# An antibody Fv against a DNA methyltransferase-family binding domain

An arginine on a target helix sits at the centre of this site, with both antibody chains reaching toward it. The target is a methylated-DNA-[protein]-cysteine S-methyltransferase DNA binding domain-containing protein from Actinomycetota. None of these binders was made or assayed, so all structures and binding effects are predictions.

Target: MTLTGSRLSAERSNVSDRSGLTSFEVDVAAVLDQLREGEVVTYGEVAAEAGHPGAARAVGSLLSRLPDAGFCWWRVVTATGRLAPDCEQEQAERLRAEGVEVVDGRVRGLSRYA

Starting Fv: VH: QVQLQESGPGLVAPSQSLSITCTVSGFSLTDYDVNWVRQPPGKGLEWLGMIEEDGDTYYNSALKSRLSISKDNSKSQVFLKMNSLHTDDTARYYCARETFGRWLYWGQGTTVTVSS VL: DIVLTQSPASLSASVGETVTITCRASGNLYGVVAWYQQKQGKSPQLLVYYASFLADGVPSRFSGSGSGTQYSLKINSLQPDDFGSYYCQHAFTTVTFGGGTKLEIK

Co-folded model of the target and the binder:
């Protein structure tokens, strides 16, 4: 996934709330800011696009810590489509509101091993 | 009800191979990553490696040439193999389930002694 | 690979004291630091993740802090149940533990 700043909104209400982010957090935020309504990615894809292939666990840790920093955390799932264990209901509600099908805590259609 | 339990050989001779099985219950291995850690007597924790829910593996670089991690999702088992054992490999071996950097569930560990 | 150096290696303190354990890294950890407590003969237990967040059930007298290459675990008002060993951890693409700090009650 190649992201360009030309697709981002010029005004984001949380930009000033991101002061003090680490470089890793800035890189992840840049990846997530490119996502549109109804788009779903995996923690591993976010990590790789942020320049840290193999750091899916660190992306998950970040999103667990910063749910209110304006990241679209609900659009990120595991490689098998599983929702975040601590926020399963809220994530499902947000994804369904964006037209994403969620069944039994899993986003449908995210199979790498079907 | 999430449980992990390690099972290993107890005593192994130097230069042989170690095989340890982590049997899990209360969750599916297709949904969670599992890490392996060892602890020599009286010493600290040393990460060995991990297997992700999709089967990708990562290893401690210092031990990578001797380690292999695999799993059988249908049997709810994760396997650790270590070749070319030294007496320094004597340790308690743990498996632990990870949720995004949080290792909340650990097995009790199994002690492996490497001695002639 | 990242190397984590914990200090002190051992520490004796009295009930009611405040203690601080530090974890220094050979490279930037990006705040991705956890702290584990291990009581004698038991498996490790998570205390803190992502530098400063307490795991469920962990008393608020524990706190984590730090950034970049230096992180700390603080235990306010030390209780008898707090003695044991403490480990910092960085879990990124691979995982590294600090060497541990043994906390003994005077």
């Amino acid at each position: 996934m190649t992201l360009t700043g030309s697709r981002l909104s010029a005004e984001r209400s949380n930009v000033s709330d991101r002061s003090g982010l680490t470089s890793f957090e800035v890189d992840v935020a840049a990846v997530l800011d490119q996502l549109r309504e109804g788009e779903v990615v995996t923690y591993g894809e976010v990590a790789a696009e942020a320049g840290h292939p193999g750091a899916a666990r660190a992306v998950g840790s970040l999103l667990s810590r910063l749910p209110d920093a304006g990241f679209c955390w609900w659009r990120v799932v595991t490689a098998t489509g599983r929702l975040a264990p601590d926020c399963e209901q809220e994530q499902a509600e947000r994804l369904r509101a964006e037209g994403v099908e969620v069944v039994d805590g899993r986003v449908r259609g995210l199979s790498r091993y079907a | 009800q999430v449980q992990l339990q390690e099972s290993g050989p107890g005593l192994v001779a130097p230069s042989q191979s170690l095989s340890i099985t982590c049997t899990v219950s209360g969750f599916s291995l297709t949904d969670y990553d599992v890490n392996w850690v060892r602890q020599p007597p009286g010493k600290g924790l040393e990460w060995l490696g991990m297997i992700e829910e999709d089967g990708d593996t990562y290893y401690n670089s210092a031990l990578k040439s001797r380690l292999s991690i695999s799993k059988d999702n249908s049997k709810s088992q994760v396997f650790l193999k270590m070749n070319s054992l030294h007496t320094d490999d004597t340790a308690r071996y743990y498996c632990a389930r990870e949720t995004f950097g949080r290792w909340l569930y650990w097995g009790q560990g199994t002690t492996v002694t490497v001695s002639s | 690979d990242i190397v984590l150096t914990q200090s002190p290696a051992s520490l004796s303190a009295s009930v009611g004291e405040t203690v601080t354990i530090t974890c220094r890294a050979s490279g930037n950890l990006y705040g991705v630091v956890a702290w584990y407590q291990q009581k004698q003969g038991k498996s490790p237990q998570l205390l803190v993740y992502y530098a400063s967040f307490l795991a469920d059930g962990v008393p608020s007298r524990f706190s984590g802090s730090g950034s970049g290459t230096q992180y700390s675990l603080k235990i306010n008002s030390l209780q008898p149940d707090d003695f044991g060993s403490y480990y910092c951890q960085h879990a990124f693409t691979t995982v590294t533990f600090g060497g541990g700090t043994k906390l003994e009650i005077k």

Residues marked VH or VL belong to the binder, and all others to the target. Numbering is sequential along each chain rather than by an antibody scheme. Each variant was built on and compared with the baseline, the best design up to that point.

## Arg57 and the VL aromatics

The first variant combined VH Y32F, VH E98Q and VL Y30L. VH Tyr32 had no stable contact, VH Glu98 formed a salt bridge with the central Arg57, and VL Tyr30 rested on Phe24. It ranked far worse, and no reliable complex emerged. Removing the charge opposite Arg57 is a plausible cause, though the swaps cannot be separated.

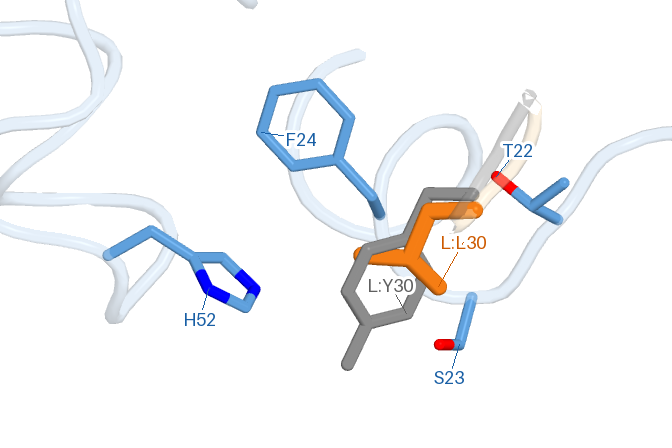
VL Y30L near Phe24 and His52, with the old side chain gray, the new one orange and target residues blue. Only one of the repeated predictions is pictured each time, with dashes for its possible hydrogen bonds; a bond that most other predictions lack is treated as absent in the text.

VL Y50K replaced a CDR-L2 tyrosine that hydrogen-bonded to Glu25 and lay against Ser61, Leu62 and Arg65. This swap was predicted to diminish binding sharply, leaving the docking uncertain. Lysine probably lacked the ring's broad surface and brought positive charge too near Arg65.

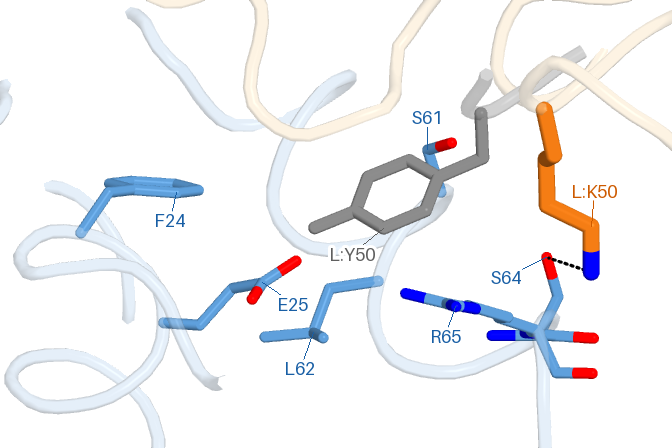
VL Y50K beside Glu25, Ser61, Leu62 and Arg65.

Next came VH D31E, VH T99R and VL F92R. VH Asp31 paired with Arg82 and Arg106, VH Thr99 grazed Pro85, and VL Phe92 nestled among Phe24, His52, Ala55 and Ala58. The result was a much poorer predicted binder with no dependable pose. Added arginines may have been repelled by this arginine-rich site, and one displaced a well-packed ring.

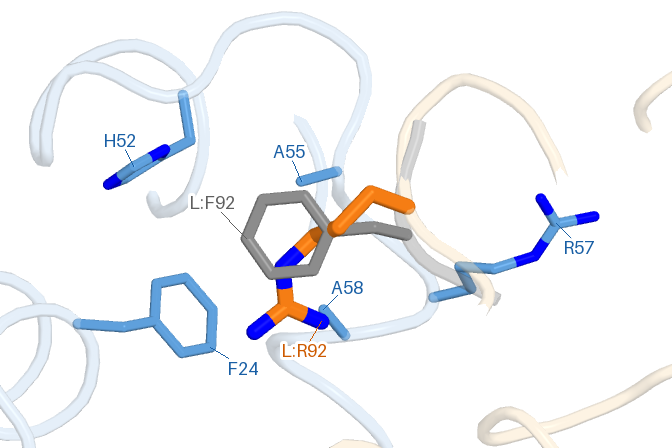
VL F92R laid onto the earlier pose, among Phe24, His52, Ala55 and Ala58.

## CDR-H3 and the Phe24 edge

VH F100Y was paired with VL Y30H. VH Phe100 lay on Tyr43 and Gly60, its backbone bonded to Ser61, while VL Tyr30 touched Phe24. The modelled interface deteriorated. VH Tyr100 added Met1, Ala56 and Arg57 as neighbours, and VL His30 hydrogen-bonded to Thr22 and, through a backbone bond, Arg65. However, the VH 100 bond to Ser61 and the VL Tyr50 bond to Glu25 disappeared, perhaps outweighing those gains.

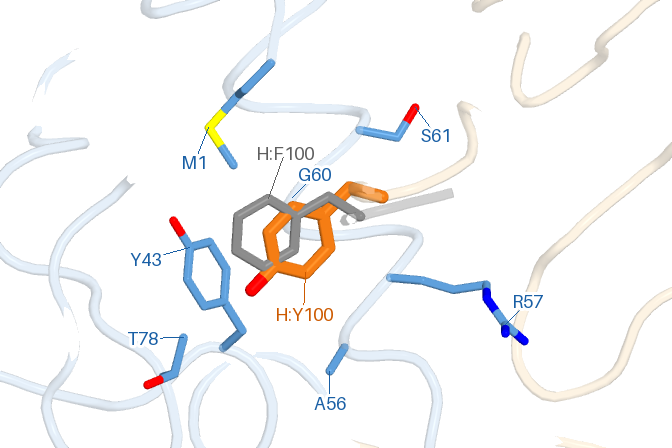
VH F100Y near Met1, Tyr43, Arg57 and Gly60.

VH R102Y changed the CDR-H3 arginine that formed a salt bridge with Asp86. The variant was predicted to bind more weakly. The tyrosine found no lasting partner, and the pose shifted, gaining a bond to Thr80 but losing bonds to Arg57, Ser61 and Glu25. The salt bridge may have helped hold this baseline in position.

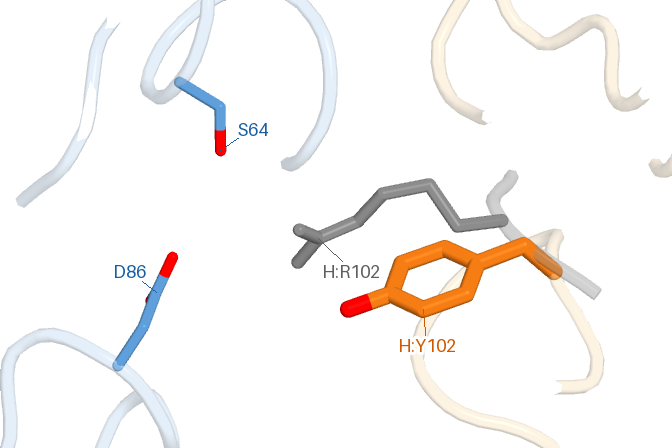
VH R102Y with Ser64 and Asp86.

VH D54P and VL Y30L altered an aspartate that brushed Ala79 and the tyrosine on Phe24. The pair ranked worse. Proline settled against Ala79 and leucine still reached Phe24, so the contacts offer no clear explanation.

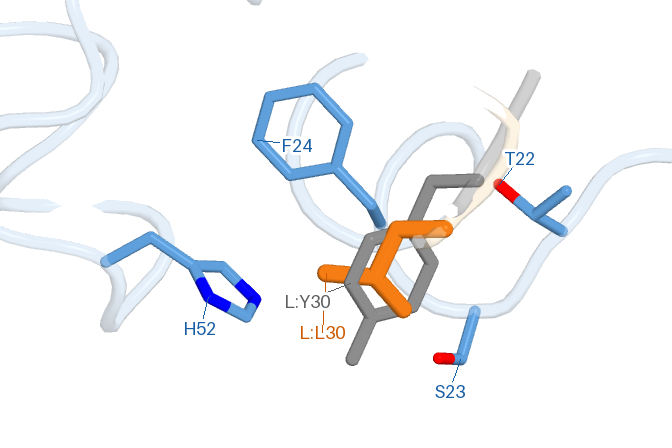
VL Y30L beside Thr22, Ser23, Phe24 and His52.

Another variant joined VH N35Y, VH R102K and VL Y30N, whose original residues engaged Arg57, Asp86 and Phe24, respectively. Predicted binding diminished greatly. VH Tyr35 only skimmed Arg57, VH Lys102 lost Asp86, and VL Asn30 bonded to Ser23. Arg57 left VH Glu98 for VH Asp33 and VH Glu52, suggesting that the bulky tyrosine had disturbed its seat.

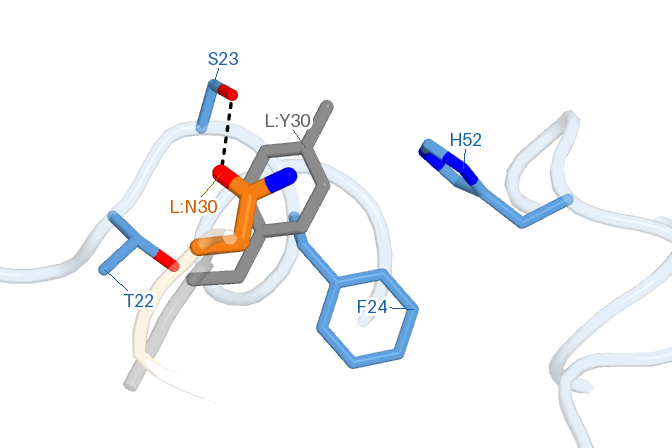
VL Y30N beside Thr22, Ser23 and Phe24.

## Around the Arg57 helix

VL Y30A and VL Y50F trimmed the tyrosines that contacted Phe24 and Glu25. Predicted binding was essentially unchanged, and the baseline stayed. VL Ala30 left Phe24 and made a backbone bond with Arg65, while VL Phe50 lost Glu25 but covered Ser61, Ser64 and Arg65. Given the lysine result, the ring at VL 50 seemed to matter more than its hydroxyl.

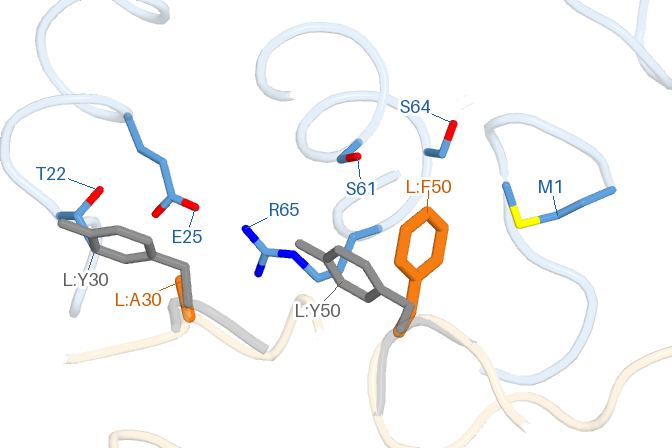
VL Y50F and Y30A with Thr22, Glu25, Ser61 and Arg65, the old binder laid onto the new pose.

VH N35R swapped the asparagine that hydrogen-bonded to Arg57. It was predicted to bind far more weakly, and the Fv could not be placed with confidence. A long, positive side chain probably crowded and repelled Arg57.

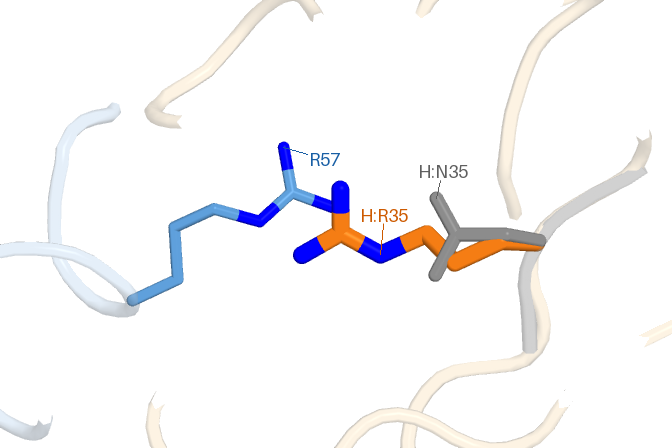
VH N35R laid onto the earlier pose, next to Arg57.

VH E53N and VL T93H changed a glutamate bonded to the Ala79 backbone and a threonine lying on Gly54 and Ala55. This variant ranked far worse and gave no trustworthy docking. Asparagine may have been too short for that bond, or histidine too large for the tight turn.

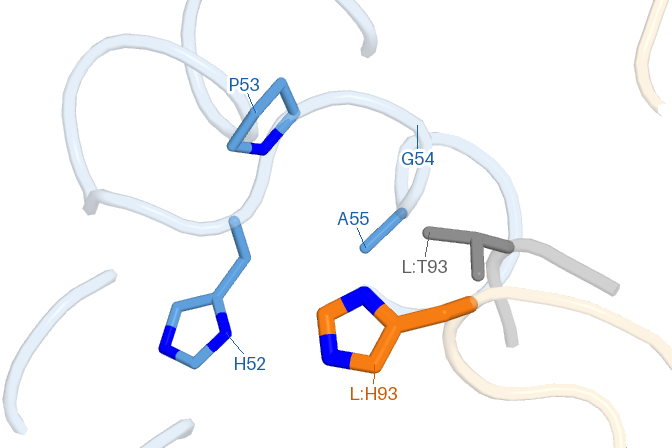
VL T93H near His52, Pro53, Gly54 and Ala55.

VL Y30F came with VL A91L, changing the tyrosine on Phe24 and an alanine just within reach of Arg57. The modelled interface deteriorated badly. Yet VL Phe30 touched Phe24 and His52, VL Leu91 pressed against Arg57, and hydrogen bonds appeared elsewhere. These contacts do not explain the drop, although crowding of Arg57 is possible.

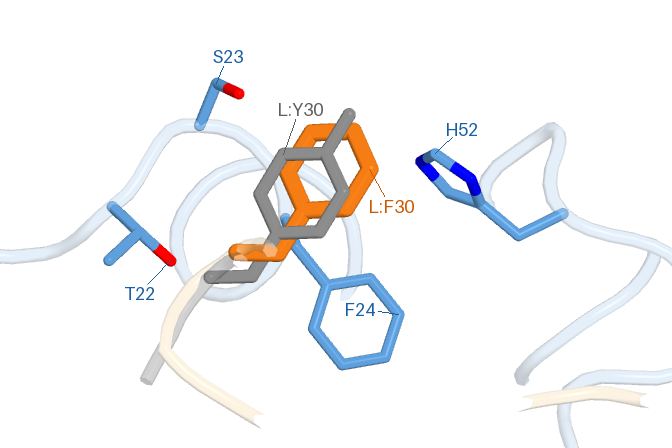
VL Y30F beside Phe24 and His52.

## The Tyr43 patch, Arg65 and CDR-L3

VH T99I, VH F100W and VL T93V were tried together. The old residues lay at the fringe of Pro85, on Tyr43 and Gly60, and on Gly54 and Ala55, respectively. The combination was predicted to bind more tightly and became the baseline. VH Trp100 kept the earlier contacts and extended to Ser64 and Ala84, VH Ile99 made no firm contact, and VL Val93 sat as threonine had. Elsewhere, VH Thr30 bonded to Arg106 and VH Asn35 released Arg57. The larger ring may have covered the patch better, but it was not tested alone.

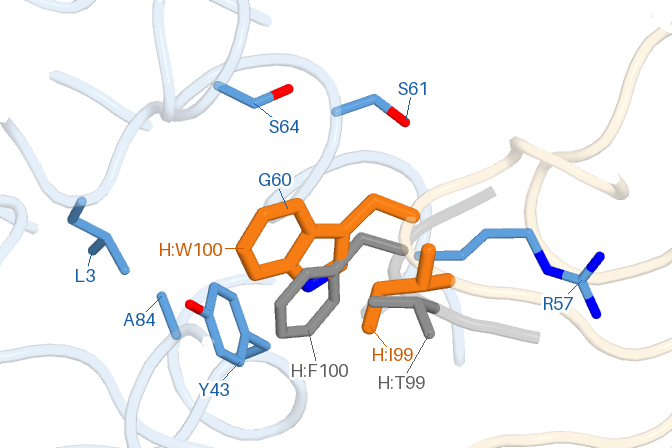
VH F100W and T99I with Tyr43, Gly60, Ser64 and Ala84.

VL A51T and VL S52D changed CDR-L2 residues with no persistent target contact. They were predicted to boost binding, and both were carried forward. VL Asp52 formed a salt bridge with Arg65, which VL Thr51 lightly touched, and VL Tyr50 gained a backbone bond to it. Charge pairing was a likely contributor, though the credit belongs to the pair.

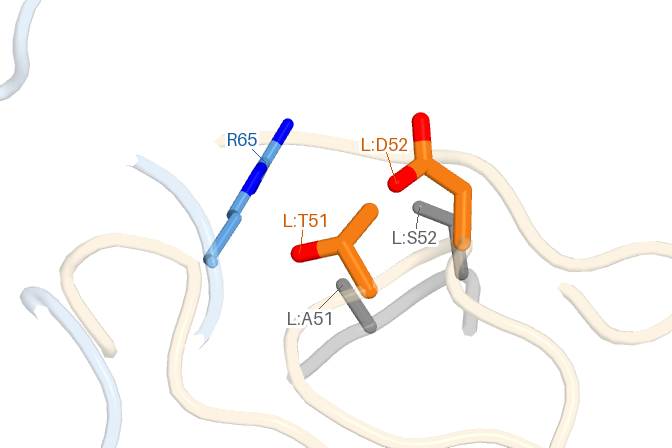
VL S52D and A51T beside Arg65.

VL F92Y added a hydroxyl to the ring set among Phe24, His52, Ala55 and Ala58. That made a far poorer predicted binder. The tyrosine hydrogen-bonded to His52 but lost Phe24 and its backbone bond to Arg57, and VH Tyr58 came off Gly54. The pocket apparently could not take a polar tip without displacing the ring.

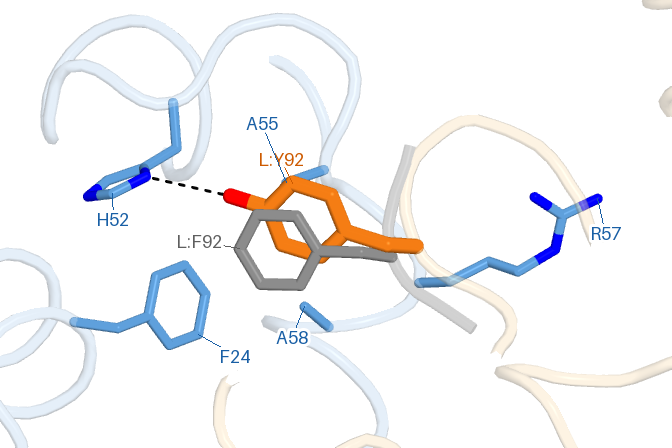
VL F92Y among Phe24, His52, Ala55 and Ala58.

VL V32E replaced a CDR-L1 valine that had initially touched Ala58 but by now lacked a regular partner. The modelled interface improved, making this the new baseline. Glutamate reached Ala58 and hydrogen-bonded to Ser61, despite the like charge of nearby Glu25. The pose shifted, bringing VL Ala91 and VL Val93 to Arg57 while giving up salt bridges to Arg106 and Asp86 and the VH Trp100 bond to Ser61. Closer VL contact with the helix probably outweighed those losses.

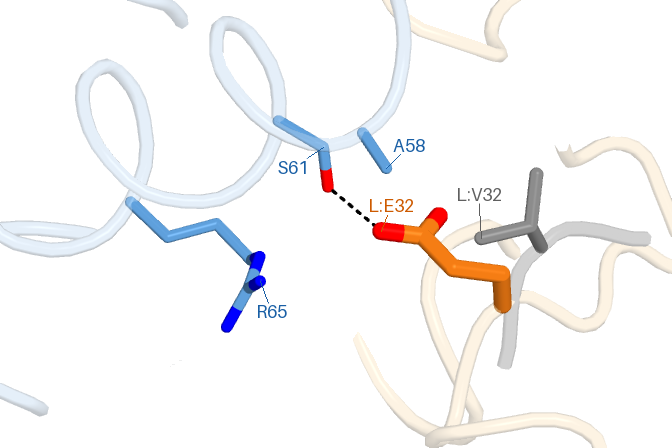
VL V32E with Ala58, Ser61 and Arg65.

## The rim

VH E52V, VL F53Y and VL L54S changed residues that skimmed Ala56, leaned on Arg65 and skimmed Leu8, respectively. The variant ranked about level and was not kept. VL Tyr53 stayed on Arg65 and the other positions lost contact, suggesting that those light touches contributed little.

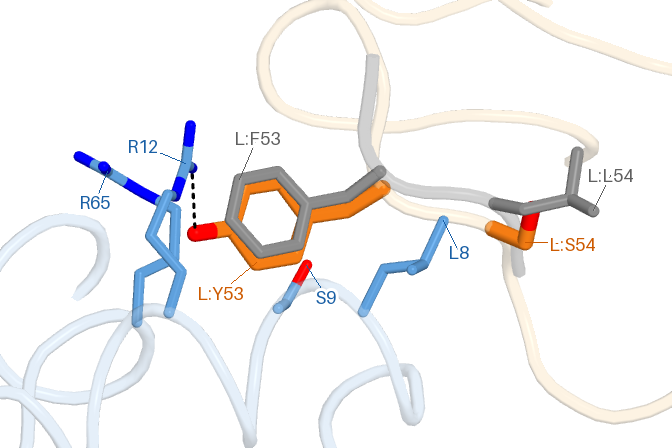
VL F53Y and L54S near Leu8, Arg12 and Arg65.

VH D54M and VH G101D replaced an aspartate against Ala79 and a glycine at the edge of Arg57. Much weaker binding was predicted. Methionine spread across Ala79 and Thr80, VH Asp101 bonded to Ser61, and VH Asp31 regained Arg106, but VH Trp100 lost Ala84. Removing the glycine may have strained CDR-H3, although VH Asp54 was also replaced in an earlier variant that ranked worse.

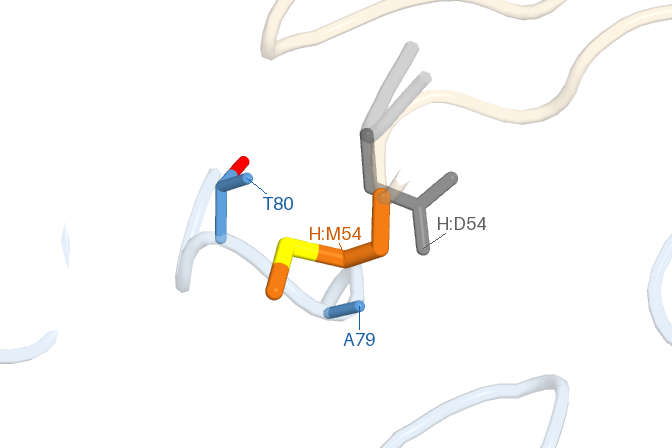
VH D54M beside Ala79 and Thr80.

VL V93T restored the original threonine where valine lay on Gly54 and Ala55 and made a backbone bond with Arg57. Predicted binding held about steady, and valine was retained. Threonine kept the packing without that bond, suggesting that either small branched residue fits and that T93V had contributed little earlier.

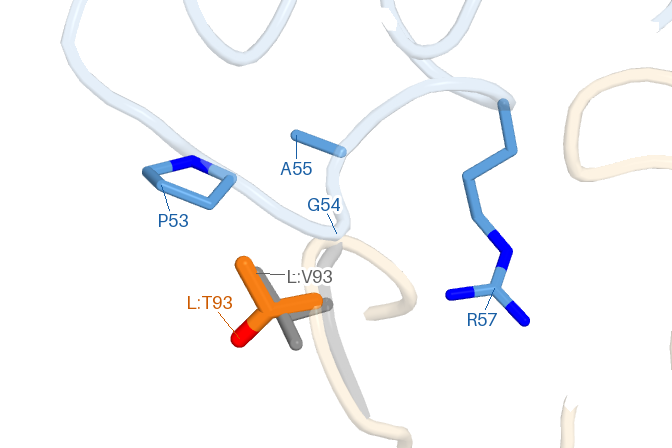
VL V93T near Gly54, Ala55 and Arg57.

## The assembled interface

The best design carried VH T99I and F100W with VL V32E, A51T, S52D and T93V. It ranked far better than the starting Fv, with a confidently modelled interface.

Final Fv: VH: QVQLQESGPGLVAPSQSLSITCTVSGFSLTDYDVNWVRQPPGKGLEWLGMIEEDGDTYYNSALKSRLSISKDNSKSQVFLKMNSLHTDDTARYYCAREIWGRWLYWGQGTTVTVSS VL: DIVLTQSPASLSASVGETVTITCRASGNLYGEVAWYQQKQGKSPQLLVYYTDFLADGVPSRFSGSGSGTQYSLKINSLQPDDFGSYYCQHAFVTVTFGGGTKLEIK

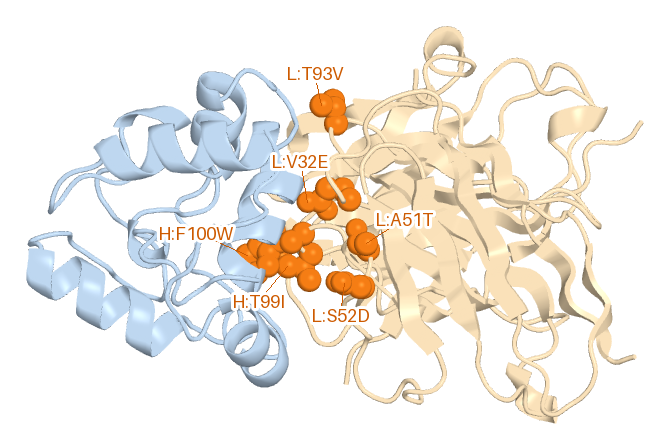
The final complex, with the target pale blue, the binder pale orange and side chains changed from the start as orange spheres.

## What the target wants

The predictions favor an acid opposite Arg57, supplied by VH Glu98, with aromatic rings on the surrounding patches. These were tryptophan at VH 100 over Tyr43, Gly60 and Ala84, phenylalanine at VL 92 by Phe24, and tyrosine or phenylalanine at VL 50 and VL 53 against Arg65. A small branched residue suited VL 93.

They also favor acidic side chains at the margins: VL Glu32 bonding to Ser61, VH Asp31 pairing with Arg82, and VH Glu53 bonding to Ala79 and Thr80. VL Asp52 helped as part of a pair, although its salt bridge with Arg65 was not evident in the final model.

The clearest things to avoid, on these predictions, are positive charge at VH 35 or VL 50 and a hydroxyl on the VL 92 ring. Extra bulk at VH 35, VH 101 or VL 91, near Arg57, also looked unfavorable, though that evidence came mostly from combined swaps.